The binder covers a largely helical surface on a histidine kinase from Alistipes. Small alanines and several aromatic rings offer places to pack, with charged side chains among them and proline-bearing loops alongside.

The target sequence, possibly a single domain: MNGIKKIKQRLFRGYFRVRAHIHVRHWRGHGIHSPFMYGIVRNVFMKDRITGCDTTLYDALRSKRVGHRHAVKIQNLYTHCRLDSFTLIPNVGPPKPASGRNLCILLPDVTLETIAATAHRVSEDKGCMIILSPHRSARHWRFAQQIWQHYPCVSVDRRVMTIYFFNPKLPPQHYRI

The starting antibody Fv: VH: QVQLQESGPGLVAPSQSLSITCTVSGFSLSSASMNWVRQPPGKGLEWLGMILYDGTTKYNSALKSRLSISKDNSKSQVFLKMNSLHTDDTARYYCARGGLALMEYWGQGTTLTVSS VL: DIVLTQSPASLSASVGETVTITCRASGNIDFLLAWYQQKQGKSPQLLVYYSSFLADGVPSRFSGSGSGTQYSLKINSLQPDDFGSYYCQHFDRSPITFGGGTKLEIK

Computed backbone of the complex, before any changes:
Amino acid sequence: MNGIKKIKQRLFRGYFRVRAHIHVRHWRGHGIHSPFMYGIVRNVFMKDRITGCDTTLYDALRSKRVGHRHAVKIQNLYTHCRLDSFTLIPNVGPPKPASGRNLCILLPDVTLETIAATAHRVSEDKGCMIILSPHRSARHWRFAQQIWQHYPCVSVDRRVMTIYFFNPKLPPQHYRI
Amino acid sequence: QVQLQESGPGLVAPSQSLSITCTVSGFSLSSASMNWVRQPPGKGLEWLGMILYDGTTKYNSALKSRLSISKDNSKSQVFLKMNSLHTDDTARYYCARGGLALMEYWGQGTTLTVSS
Amino acid sequence: DIVLTQSPASLSASVGETVTITCRASGNIDFLLAWYQQKQGKSPQLLVYYSSFLADGVPSRFSGSGSGTQYSLKINSLQPDDFGSYYCQHFDRSPITFGGGTKLEIK
């Protein structure tokens, strides 16, 4: 079995494990028993426009050519989770302090080595991380899967992004939405 | 402050069993993966196995029939058990913490001598 | 199992010199490689992770590089504190393995 088929098979098995606990795609939040994830589905993923007053993250993502619809979802996630700072990688601005309330966003052109090092640091900080375009290669997708296999987290696999919450107060769960 | 400390019997006879305890502080075992590594005198490092945050274990292929790793999250302790000891098992035994088996924090190690 | 082959097994160098230690993997480990320093009688200490990232507190005269199956650790301007043993370690798959080590001795 080649590496691409093996990676696809592991992703499929990950989907079934999430389905055994929580399945969001089929019921628009029905069957989700995590108040944390239910709130994200309802207030972030089901919204098509920015629902709060803050557009700072949206504007930053748009300046990095992140699409409108994705930038809206990310801004709403940032607002809903009450995060207070963000870091875009690669970052041309000053470094931000590491904290559990920082949202770290890895843009599509970032090397896999940088993704790996960022995941290590954000996990230690108990923070939040988004990988944009994780399906751009089998190699990127294989590593995205390794993150939740080895670091306790709530992970959310959307086709265009993978979101990780390393907060240890959240029971580890892995969603495909 | 992350701290790890190994404790073990020091001297054990061949064919007997080893039990070594790693006591940790400064973090929760429910949110960390732990590794066991040994180093025979004058030789290199050998990975023995690991226990993931969720209790999943993985072992060195050559040793897995003799090894058992377990933990007690409430006592902040990780355990290494090894059966059927040989004199070749004489080594310094370390526990180490890190994600994806990246070993960022190490204990001081404890020496095991297997001798009749 | 992935075998890591370190070269050289031992190396003598003077303070101020630049040295390079290599680690070859028997299969692709895709940057998932770390370097450790171990001083005589001490526990190993992480120097480099994910092939090229320095651990906290490691001086910038250390640098790691490589991908696929070929990796190296470079130490510029050797200091007295740099003498000891160096190990590479992969963590791409189970089982985790270490290289055989490189002993760096003062000339």

Binder residues are marked VH or VL, and unmarked residues belong to the target. Numbering runs sequentially along each chain, not by an antibody scheme. All structures and binding outcomes here are computational estimates, and none has been measured.

## Mutant 1: VH Leu100

Problem: VH Leu100, in CDR-H3, rests against Phe143, His150 and Tyr151. What does VH p.Leu100Trp do?

Solution: The mutant is a far better predicted binder and becomes the current lead. Tryptophan keeps those partners and adds Gln146, while VL Phe31 gains contact with Phe143. The broad indole probably fills this aromatic patch more fully than leucine.

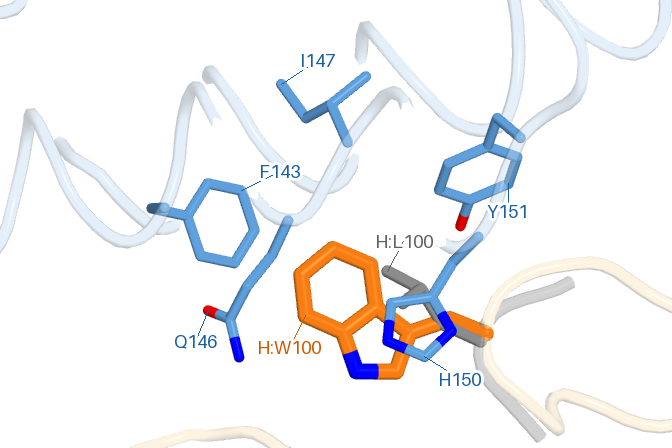
VH p.Leu100Trp near Phe143, Gln146, His150 and Tyr151, with the old side chain gray, the new one orange and target residues blue. Each close-up shows one of several predicted models, with close polar atoms joined by dashes; a bond that most other predictions lack is treated as absent in the text.

## Mutant 2: Polar edits in VH

Problem: VH Ser33 grazes His150. VH Tyr53 hydrogen-bonds to the Trp148 backbone and touches Pro152 and Pro172. VH Glu104 hydrogen-bonds to His120 but sits near the similarly charged Glu124. What follows from VH p.Ser33Asp, VH p.Tyr53Glu and VH p.Glu104Asn?

Solution: Predicted binding is much weaker. No reliable pose emerges, so contacts cannot explain why, though losing a ring against the prolines may contribute.

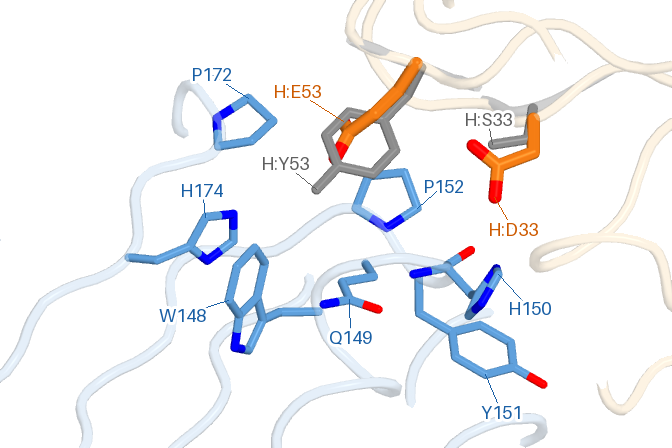
VH p.Tyr53Glu and VH p.Ser33Asp, overlaid on the earlier pose near Trp148, His150, Pro152 and Pro172.

## Mutant 3: VL Tyr49

Problem: The framework residue VL Tyr49 lies against Ala117 and His120. How does VL p.Tyr49Thr fare?

Solution: The predicted effect is strongly negative, and the binder's placement becomes uncertain. Threonine is probably too short to cover the helix as the ring does.

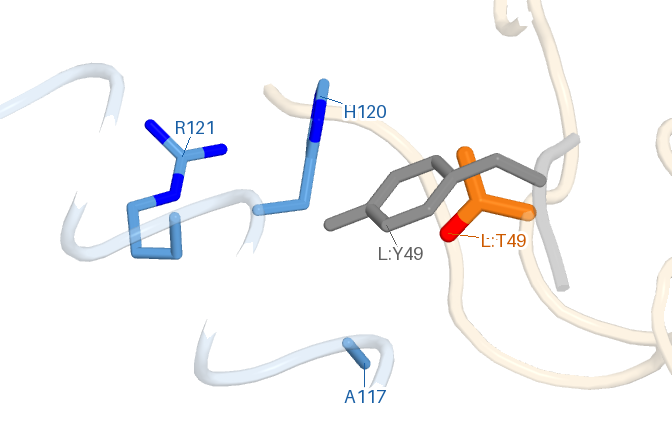
VL p.Tyr49Thr beside Ala117, His120 and Arg121.

## Mutant 4: A glycine and two rings

Problem: VH Gly99 skims His150 and Tyr151, VL Tyr49 covers Ala117 and His120, and VL Phe53 meets Glu113 and Ala117. What happens with VH p.Gly99Arg, VL p.Tyr49Ser and VL p.Phe53Tyr?

Solution: This is a far poorer predicted binder, with no dependable pose. Shortening VL Tyr49 echoes the previous mutant, but the other edits could also matter.

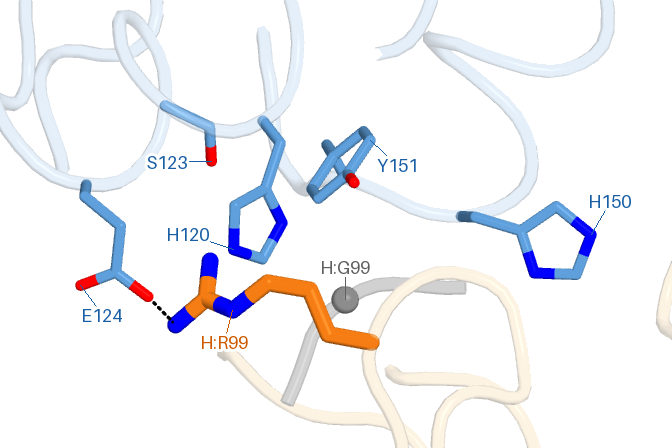
VH p.Gly99Arg near His120, Glu124, His150 and Tyr151.

## Mutant 5: VL Phe53

Problem: VL Phe53, in CDR-L2, spans Glu113 and Ala117. What is the effect of VL p.Phe53Ile?

Solution: The mutant is predicted to bind much more weakly. Isoleucine touches only Ala117, and the salt bridge from VL Asp56 to Arg121 disappears. Hydrophobicity alone seems insufficient without the ring's reach.

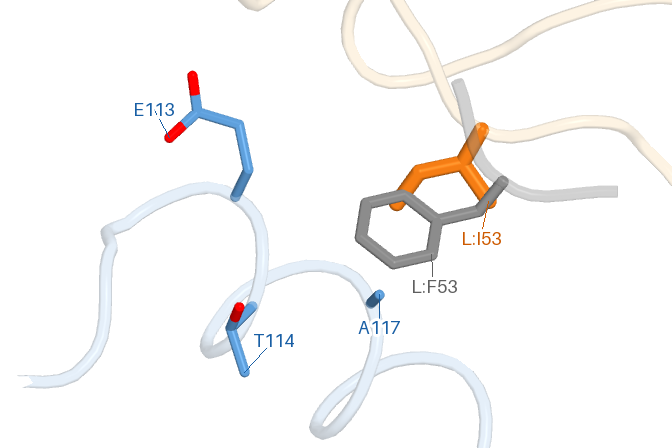
VL p.Phe53Ile beside Glu113, Thr114 and Ala117.

## Mutant 6: CDR-H3 and CDR-L1

Problem: VH Gly99 brushes His150 and Tyr151, VH Leu102 contacts His120, and VL Asp30 forms a salt bridge with Arg139. What comes of VH p.Gly99Ser, VH p.Leu102Ile and VL p.Asp30Glu?

Solution: The predicted effect is positive, and all three edits enter the current lead. VH Ser99 settles against Tyr151, while VH Ile102 and VL Glu30 preserve their predecessors' contacts. The added packing may help, but no edit is tested alone.

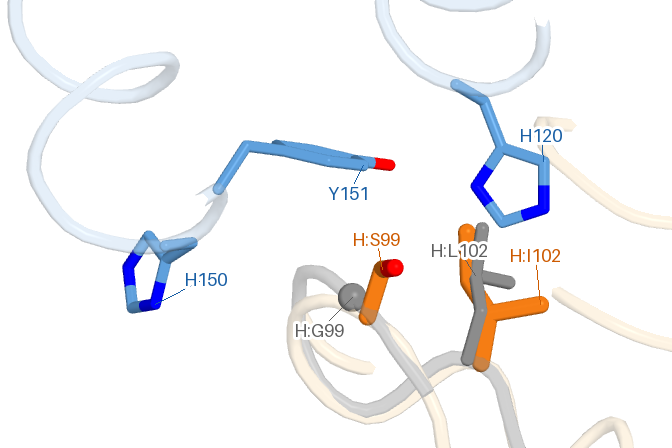
VH p.Gly99Ser and VH p.Leu102Ile near His120, His150 and Tyr151.

## Mutant 7: Edits in three loops

Problem: VH Tyr53 bonds to the Trp148 backbone and touches His150, Pro152 and Pro172. VH Glu104 bonds to His120 near Glu124, and VL Leu32 just reaches Phe143. How do VH p.Tyr53Leu, VH p.Glu104Gly and VL p.Leu32Phe perform?

Solution: Together they give a poorer predicted binder. VL Phe32 engages Phe143, but VL Phe31 loses it. VH Leu53 keeps only Pro152, VH Gly104 makes no lasting contact, and a hydrogen bond from VH Tyr105 to Glu124 goes. These losses apparently outweigh the gain.

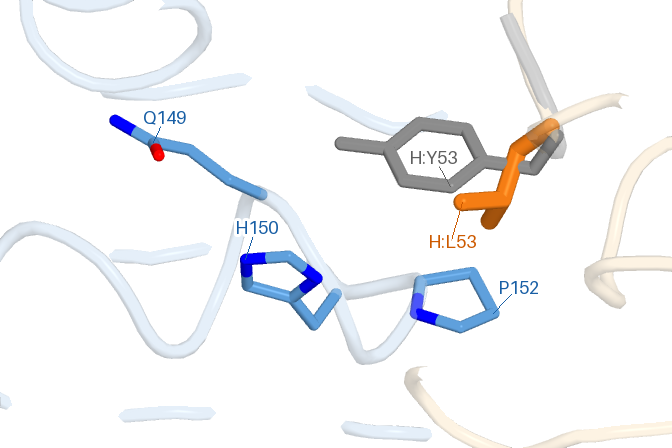
VH p.Tyr53Leu near Gln149, His150 and Pro152, with the old binder overlaid on the new pose.

## Mutant 8: Three aromatic positions

Problem: VH Tyr53 contacts Trp148, His150 and both prolines. VH Trp100 meets Phe143, Gln146 and His150, and VL Phe31 touches Leu112, Glu113, Ala116 and Phe143. What about VH p.Tyr53Leu, VH p.Trp100Thr and VL p.Phe31His?

Solution: Predicted binding falls sharply, and the complex cannot be modelled with confidence. Lost hydrophobic surface is a plausible cause, though each edit's share is unknown.

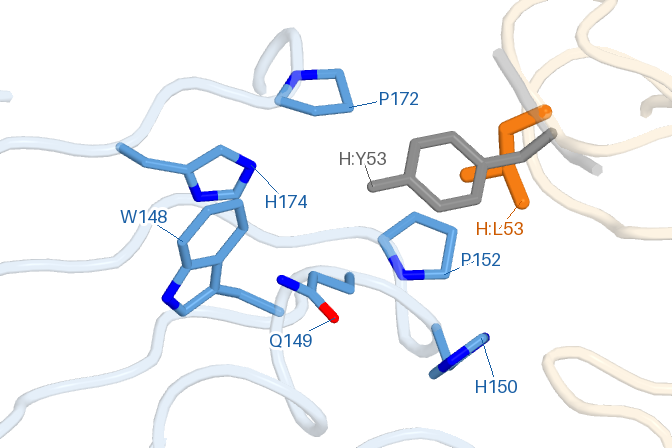
VH p.Tyr53Leu, overlaid on the earlier pose near Trp148, His150, Pro152 and Pro172.

## Mutant 9: VH Ala32

Problem: VH Ala32, in CDR-H1, has no consistent partner on the target. What does VH p.Ala32Tyr change?

Solution: The mutant is predicted to bind more tightly and becomes the current lead. The new tyrosine hydrogen-bonds to Glu124, while VH Tyr105 loses its bond to that residue. Presumably the new donor is better placed.

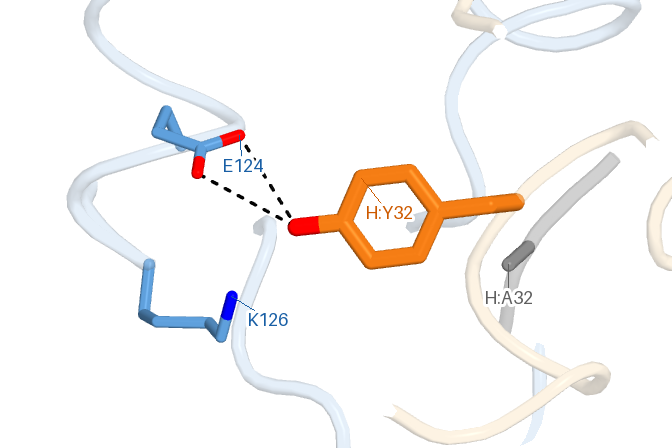
VH p.Ala32Tyr beside Glu124 and Lys126.

## Mutant 10: VL Phe31

Problem: VL Phe31, in CDR-L1, sits among Leu112, Glu113, Ala116 and Phe143. How does VL p.Phe31Asn compare?

Solution: It makes a far poorer predicted binder. Asparagine retains only Glu113. VH contacts shift too: VH Ser99 trades Tyr151 for a hydrogen bond to His120, VH Tyr53 gains Tyr151 and VH Trp100 gains Ile147, but Glu124 loses both VH Tyr32 and its salt bridge with VH Arg97. The ring probably helps seat the whole Fv.

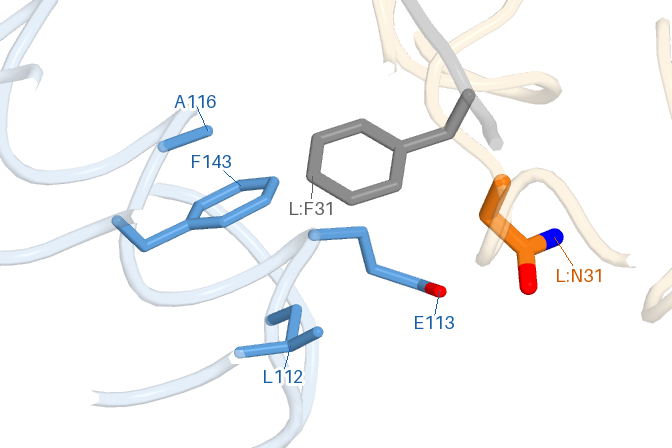
VL p.Phe31Asn among Leu112, Glu113, Ala116 and Phe143.

## Mutant 11: VH Leu52

Problem: VH Leu52, in CDR-H2, makes only glancing contact with His150. What results from VH p.Leu52Asn?

Solution: The predicted effect is positive, so the edit joins the current lead. Asparagine hydrogen-bonds to the Gln149 backbone, and VH Trp100 gains a hydrogen bond to His150. An amide likely suits this accessible backbone better than a nonpolar side chain.

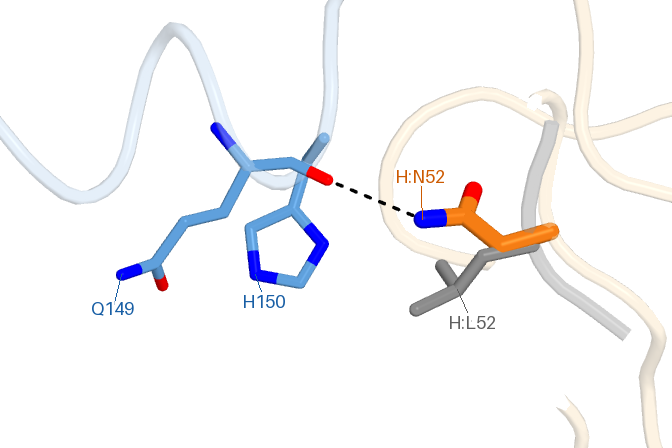
VH p.Leu52Asn beside Gln149 and His150.

## Mutant 12: VL Leu33

Problem: VL Leu33, in CDR-L1, makes no sustained contact with the target. What does VL p.Leu33Phe change?

Solution: Predicted binding stays about the same, and the edit is not kept. Phenylalanine finds no regular partner either, which probably explains the neutral result.

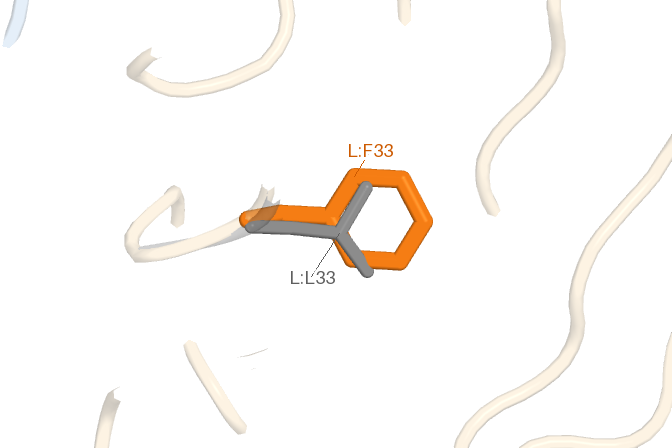
VL p.Leu33Phe, with no target residue near enough to draw.

## Mutant 13: Two tyrosines and a leucine

Problem: VH Tyr53 still contacts Trp148, His150 and both prolines, and VL Leu32 grazes Phe143. VL Tyr50 covers Ala116 and Ala117 and hydrogen-bonds to Tyr151. Where do VH p.Tyr53Leu, VL p.Leu32Ile and VL p.Tyr50Phe take the design?

Solution: It is predicted to bind more weakly. VH Leu53 holds only Pro152, VL Ile32 has no stable contact, and VL Phe50 keeps the alanines but cannot bond to Tyr151. VH Asn52 also loses its backbone bond. The missing hydrogen bonds and packing may all contribute.

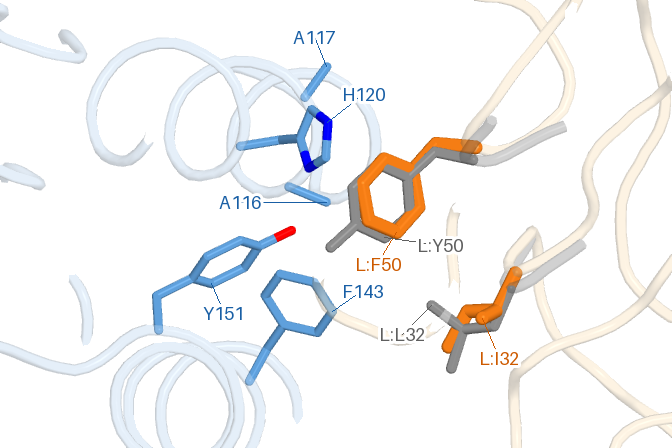
VL p.Tyr50Phe and VL p.Leu32Ile near Ala116, Ala117, Phe143 and Tyr151.

## Mutant 14: Rings on both chains

Problem: VH Tyr32 bonds to Glu124, VL Phe31 touches Leu112, Glu113, Ala116 and Phe143, and VL Tyr50 meets Ala116, Ala117 and Tyr151. What do VH p.Tyr32Arg, VL p.Phe31Ile and VL p.Tyr50Pro produce?

Solution: The predicted effect is strongly negative, with no trustworthy pose to inspect. Arginine could in principle pair with Glu124, but three rings are gone, and proline may distort CDR-L2.

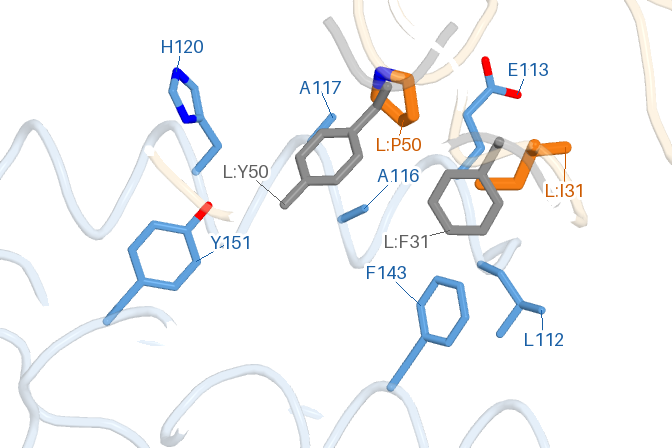
VL p.Phe31Ile and VL p.Tyr50Pro near Leu112, Ala116, Ala117, Phe143 and Tyr151.

## What the predictions favor

Mutant 11 is the best overall, a far better predicted binder than the start, with a confidently modelled interface. It carries VH p.Ala32Tyr, VH p.Leu52Asn, VH p.Gly99Ser, VH p.Leu100Trp, VH p.Leu102Ile and VL p.Asp30Glu.

Its sequence: VH: QVQLQESGPGLVAPSQSLSITCTVSGFSLSSYSMNWVRQPPGKGLEWLGMINYDGTTKYNSALKSRLSISKDNSKSQVFLKMNSLHTDDTARYYCARGSWAIMEYWGQGTTLTVSS VL: DIVLTQSPASLSASVGETVTITCRASGNIEFLLAWYQQKQGKSPQLLVYYSSFLADGVPSRFSGSGSGTQYSLKINSLQPDDFGSYYCQHFDRSPITFGGGTKLEIK

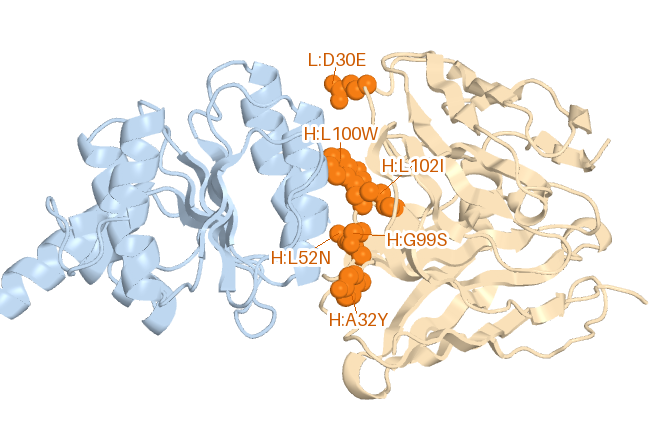
The final complex, with the target pale blue, the binder pale orange and side chains changed from the start as orange spheres.

Above all, the predictions favor aromatic rings against the helices: tryptophan at VH 100 by Phe143 and His150, and VL Phe31, VL Tyr49 and VL Phe53 along the stretch from Leu112 to His120. Single edits support each choice. VH Tyr53 and VL Tyr50 combine packing with hydrogen bonds and look worth keeping, though they are only changed alongside other residues.

Around these rings, the predictions favor hydrogen-bonding side chains: tyrosine at VH 32 for Glu124, and asparagine at VH 52 for the Gln149 backbone. VH Ser99 and VH Ile102 supply further packing, while modelled salt bridges join VH Arg97 to Glu124, VL Glu30 to Arg139 and VL Asp56 to Arg121.

The main thing to avoid is trading an interface ring for a smaller side chain, whether polar or aliphatic. Every mutant that does so is predicted to bind more weakly.